Client: The target is a MaoC-like domain-containing protein from Pseudoalteromonas: MILENIVFEEIEIGLNVSVARTVKTSDVIGFAALTGDYNPVHLNEEYAKNTRFHGVVAHGMWTASHISALIGTQLPGPGSIYLSQELKFVAPVMIGDVITTKVTVIDKDFEHGFVTLDCQCTNQNKEEVVFGIATILAPKEKQFIEVIEPTVKVYDKIS

The starting nanobody, numbered sequentially, is: QVQLVESGGGLVQAGGSLRLSCAASGAISDFFLMTWFRQAPGKEREFVAAVIPRIDRKTYLPSVKGRFTISRDNAKNTVYLQMSSLKPEDTAVYYCGGLRYTSDSPGRLTRYWGQGTQVTVSS

Here is the predicted structure of the unmutated complex.
């Protein structure tokens, strides 16, 4: 597929993009394997039942990582430099939840070429699970880049 | 522990004006961002305007720029949205939002929302 970026001059206040994803068991196992975050609250049903969450929860950073995906591929897309991120994790995310991630342009700094994005992840009940603010150095040159989506297989050990 | 309370909504004819108020129970100078969002029936919440108090920077959705003005009164801890030349498309529930770091949380960014105030613009 071809990614098209949005250069600083094209970015308007209020411009936004979003993505919705259903949380799958393979997402949680894959994120644990890639990052080394094997906290049993994410992987062990019996352990997790005895926590305040009463069951397995997705990693907060897995949920928030979709903010980075939107910034890097859509708004502003290729050529963006991710300068800073403030985040708060405000509710647990469970397998089967439908998480919508949305970023919205709320400010442009014309002197430095910075864009400020409001960042939000909500569940299927429209409740915020993550919110924050991102500061991005917007691309200066228009780009159309062909990309190949990587393929990953997730194997779970049977015990 | 800050609360935001909106007021000033109502029914108005197209071309008319309203001023929305967002009263904070704490100092608005402690917020690094104050915003207005709106939500029309069946639509997602939409950004309208923001002020960044530290640098006194104001931004607006293009469709409202020139018609809406965000302002603040630090002494009254209130943010305003002055709306003029109102159109039926401006009909929505308007929400005041704010972001700050709180000393009561473990050094955390905290988002506050008001309950919303209805604005209805009749043709």

Consultant: Every structure and effect on binding here comes from computation, not experiment.

Client: Does the Arg57Asp mutant outperform the starting nanobody at binding?

Consultant: No, it is predicted to underperform badly. Arg57 in CDR2 forms a salt bridge with the target's Asp107. Aspartate reverses the charge, probably turning attraction into repulsion, and the mutant has no reliable binding pose.

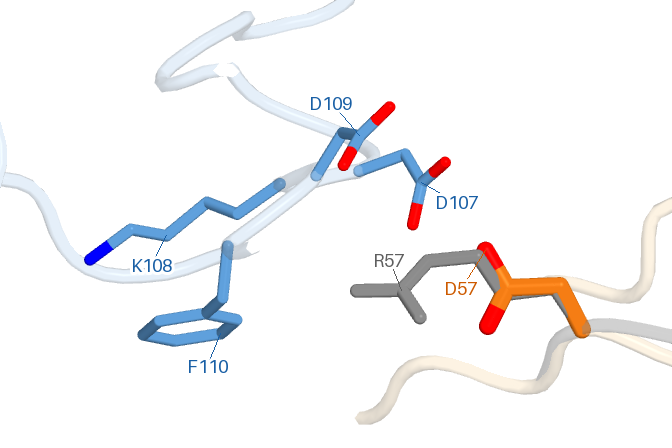
Arg57Asp near target Asp107, with the old side chain gray, the new one orange and target residues blue. Dashes in these pictures mark polar contacts in a single prediction; the text counts only contacts that most of the models share.

Client: Does Arg111Asn weaken binding?

Consultant: Yes, predicted binding falls sharply. Arg111 in CDR3 makes salt bridges with the target's Asp118 and Glu128 and rests against its Phe131. Short, neutral asparagine presumably cannot replace those interactions, and no convincing complex emerges.

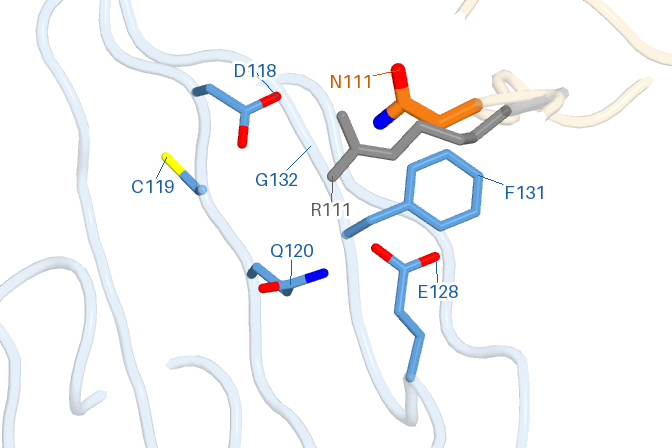
Arg111Asn laid onto the earlier design's pose, with target Asp118, Glu128 and Phe131.

Client: Is binding enhanced by Leu33Met?

Consultant: No, it is predicted to diminish. Leu33 in CDR1 makes a hydrophobic contact with the target's Ile106. Methionine is also nonpolar, but its longer, more flexible chain may fit less snugly. The mutant's placement is too uncertain to tell.

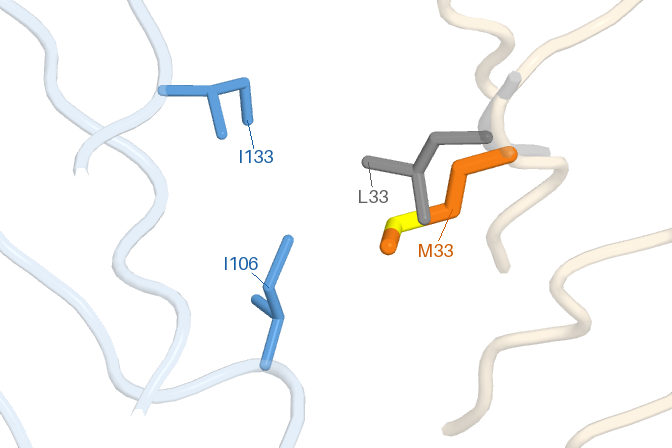
Leu33Met with target Ile106 and Ile133.

Client: Assess whether Arg111Trp damages binding.

Consultant: It does; modelled binding suffers greatly, with no dependable pose. Tryptophan could in principle lie against the target's Phe131, but it offers no charge to the two acidic residues that arginine pairs with. Bulk alone seems insufficient.

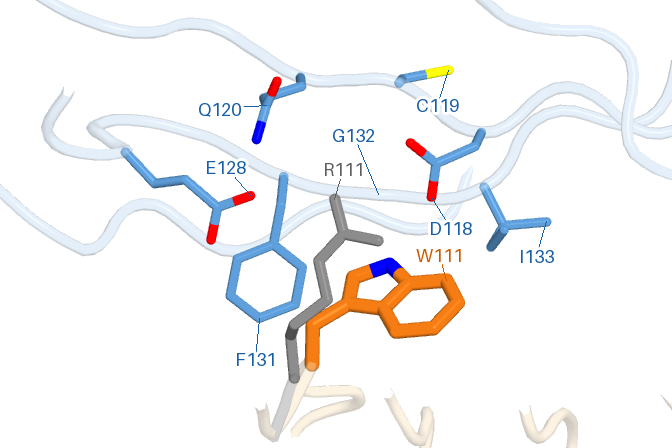
Arg111Trp superimposed on the earlier design's pose, with target Asp118, Glu128 and Phe131.

Client: Does Arg111Gln outperform the running best?

Consultant: No, it is expected to underperform by a wide margin, and its position on the target is unresolved. Glutamine reaches farther than asparagine and can donate hydrogen bonds, but that apparently cannot make up for arginine's salt bridges.

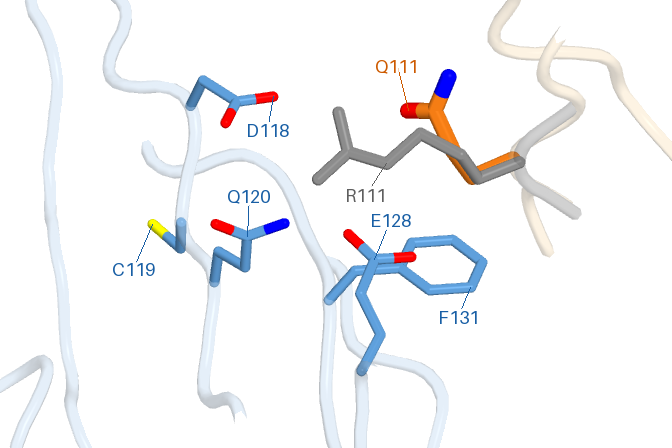
Arg111Gln laid onto the earlier design's pose, with target Asp118, Glu128 and Phe131.

Client: Does Tyr101Pro weaken binding?

Consultant: Yes, severely, according to the prediction. Tyr101 in CDR3 lies against the target's Glu86. Proline removes the aromatic ring and restricts the backbone, so it may also distort the loop, though there is no trustworthy pose to show this.

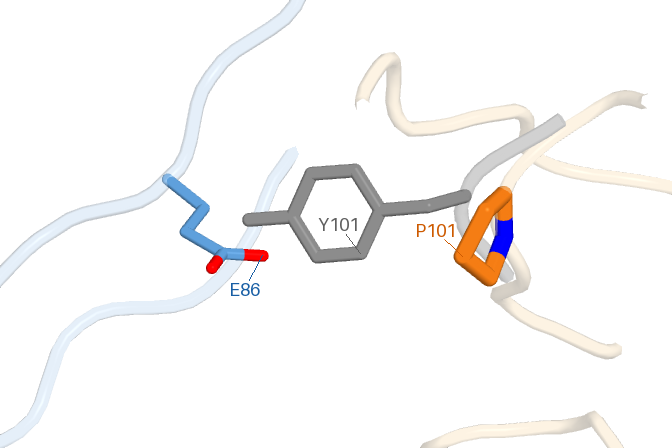
Tyr101Pro with target Glu86.

Client: Is binding enhanced by Leu99Tyr?

Consultant: Yes, predicted binding is enhanced, and this mutant becomes the running best. Leu99 in CDR3 sits against the target's Phe131 and Ile133. Tyrosine keeps both contacts and adds a hydrogen bond to target Asp118. A ring with a polar tip seems to suit this hydrophobic patch with its acidic edge, even though the binder's Phe32 loses contact with target Ile133.

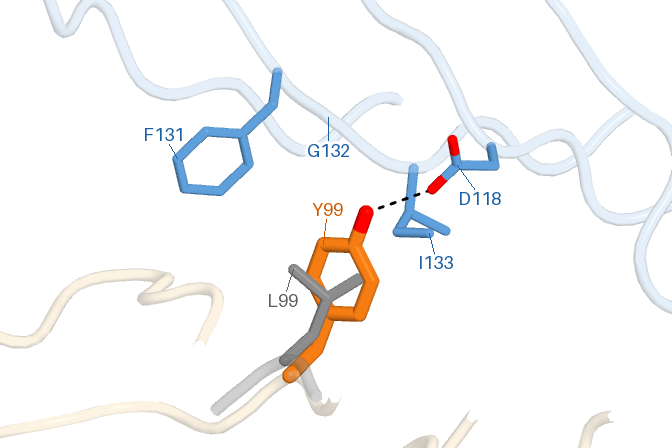
Leu99Tyr with target Asp118, Phe131 and Ile133.

Client: With Leu99Tyr carried forward, assess whether Arg111Met damages binding.

Consultant: It does; computed binding suffers heavily, and no clear pose remains. Methionine resembles arginine's nonpolar stem but cannot form its salt bridges to target Asp118 and Glu128. Every replacement tried here removes the positive charge, which is the likely common cause.

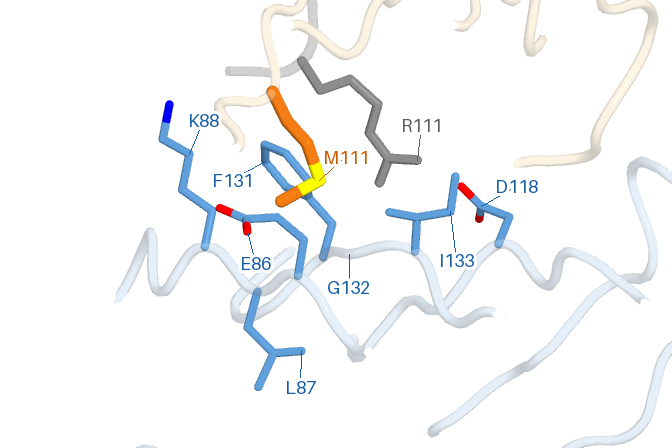
Arg111Met with target Asp118 and Phe131.

Client: Does Arg57Gly outperform the running best?

Consultant: No, it is predicted to fall far short, without a settled pose. Glycine removes the side chain that pairs with the target's Asp107 and touches its Asp109. No negative charge is introduced, so losing arginine appears costly in itself, though added loop flexibility may contribute.

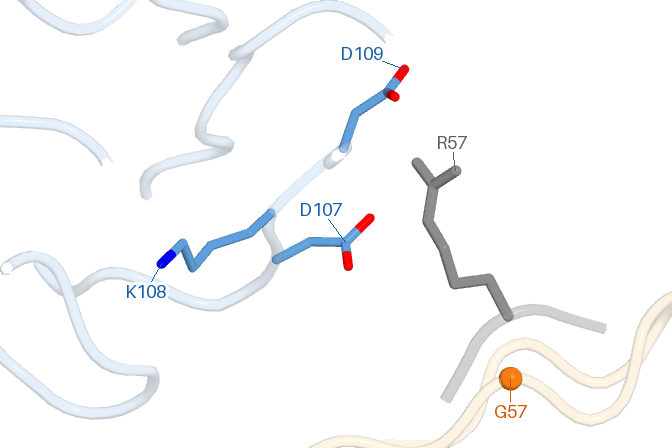
Arg57Gly with target Asp107, Lys108 and Asp109.

Client: Does Ile52Val weaken binding?

Consultant: Yes, the predicted loss is large. Ile52 in CDR2 leans against the target's Asp107, and valine, one carbon smaller, may not reach as well. The mutant cannot be placed reliably, and that contact alone does not explain so large an effect.

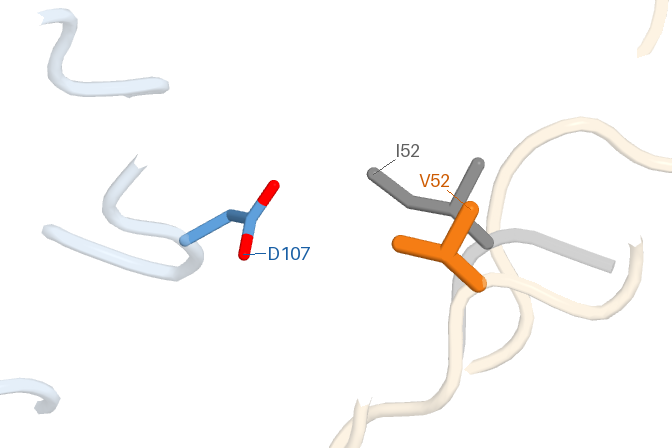
Ile52Val with target Asp107.

Client: Is binding enhanced by Tyr101Lys?

Consultant: Yes, modelled binding is enhanced, so the substitution joins the running best. Before the change, Tyr101 touches the target's Glu86 and hydrogen-bonds to it. Lysine keeps the packing and replaces the hydrogen bond with a salt bridge, probably a better match for the negative carboxylate.

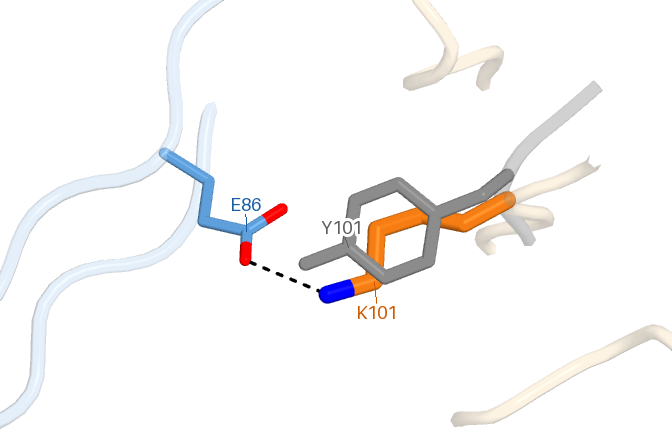
Tyr101Lys with target Glu86.

Client: Assess whether Leu33Ile damages binding.

Consultant: It doesn't; predicted binding improves, and this substitution is kept too. Both side chains contact the target's Ile106, so the contacts do not explain the gain. Since methionine fares worse than leucine, shape may matter beyond hydrophobicity, with isoleucine branching closer to the backbone.

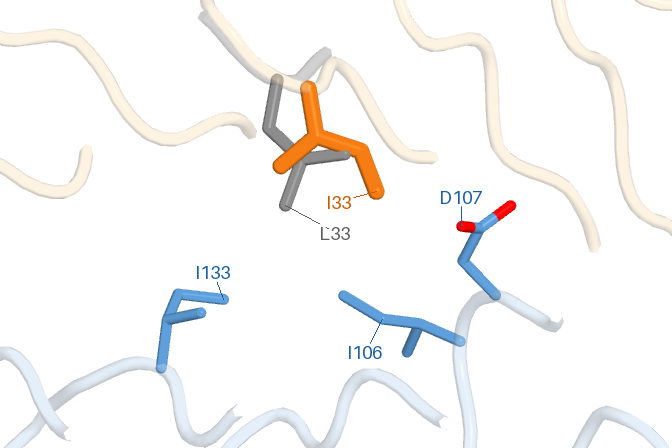
Leu33Ile with target Ile106, Asp107 and Ile133.

Client: Does Thr59Ala outperform the running best?

Consultant: No, they are predicted to perform alike, and threonine stays. Thr59 in CDR2 touches the target's Ile13 and Asp107 and hydrogen-bonds to the backbone of its Ile106. Alanine retains only the Ile13 contact. The hydrogen bond apparently adds little, perhaps because it merely replaces bonds to water.

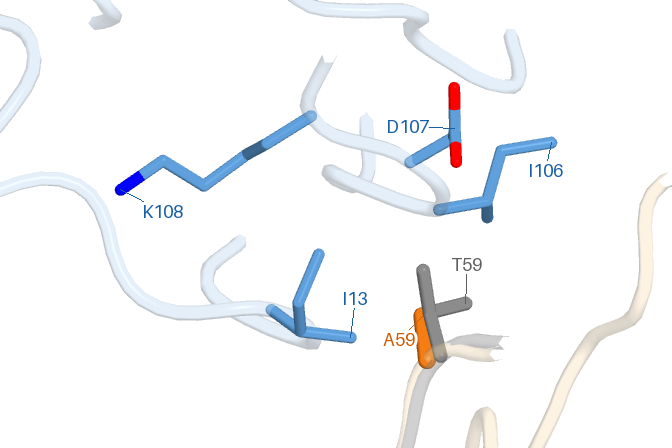
Thr59Ala with target Ile13, Ile106 and Asp107.

Client: Does Ala50Tyr weaken binding?

Consultant: Yes, expected binding drops steeply, leaving no credible pose. Ala50 in CDR2 only grazes the target's Ile106, but a light contact need not mean spare room. Tyrosine's large ring probably crowds the target or neighboring binder residues.

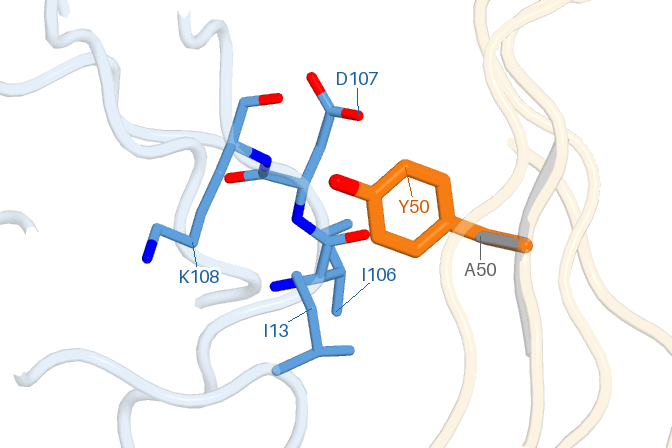
Ala50Tyr superimposed on the earlier design's pose, with target Ile13 and Ile106.

Client: Is binding enhanced by Leu109Phe?

Consultant: Yes, it is enhanced in the prediction, making this the running best. Leu109 in CDR3 contacts the target's Glu86, Leu87 and Phe131. Phenylalanine keeps these and also reaches target Lys88 and Gly132, while its backbone hydrogen-bonds to that lysine. The broad ring likely covers these strands more fully.

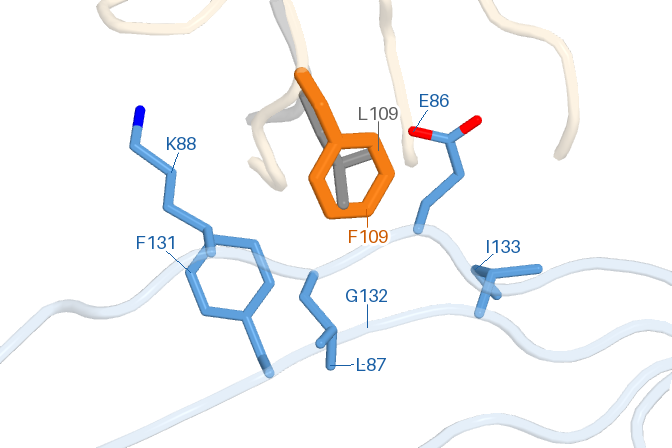
Leu109Phe with target Glu86, Leu87, Lys88, Phe131 and Gly132.

Client: Which design is best overall?

Consultant: The one combining Leu33Ile, Leu99Tyr, Tyr101Lys and Leu109Phe, which has a confidently modelled interface and far better predicted binding than the start: QVQLVESGGGLVQAGGSLRLSCAASGAISDFFIMTWFRQAPGKEREFVAAVIPRIDRKTYLPSVKGRFTISRDNAKNTVYLQMSSLKPEDTAVYYCGGYRKTSDSPGRFTRYWGQGTQVTVSS

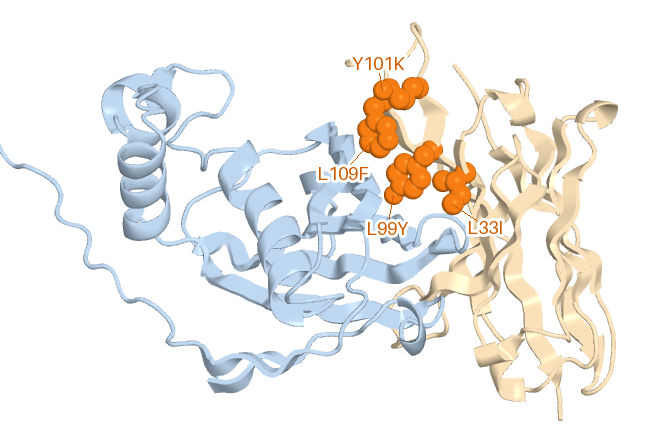
The final complex, with the target pale blue, the binder pale orange and the substituted side chains as orange spheres.

Client: What does this target want from a binder?

Consultant: The predictions favor positive side chains facing its acidic residues. In the final model, binder Arg57, Lys101 and Arg111 pair with target Asp107, Glu86 and Glu128, respectively. They also favor aromatic rings around target Phe131: phenylalanine at binder position 109, and tyrosine at 99, which hydrogen-bonds to target Asp118. Isoleucine is preferred at binder positions 33 and 52, against target Ile106 and Asp107, while 59 accepts threonine or alanine.

On the binder, the predictions argue against replacing Arg57 or Arg111, shortening Ile52, or introducing methionine at 33, proline at 101 or a bulky ring at 50.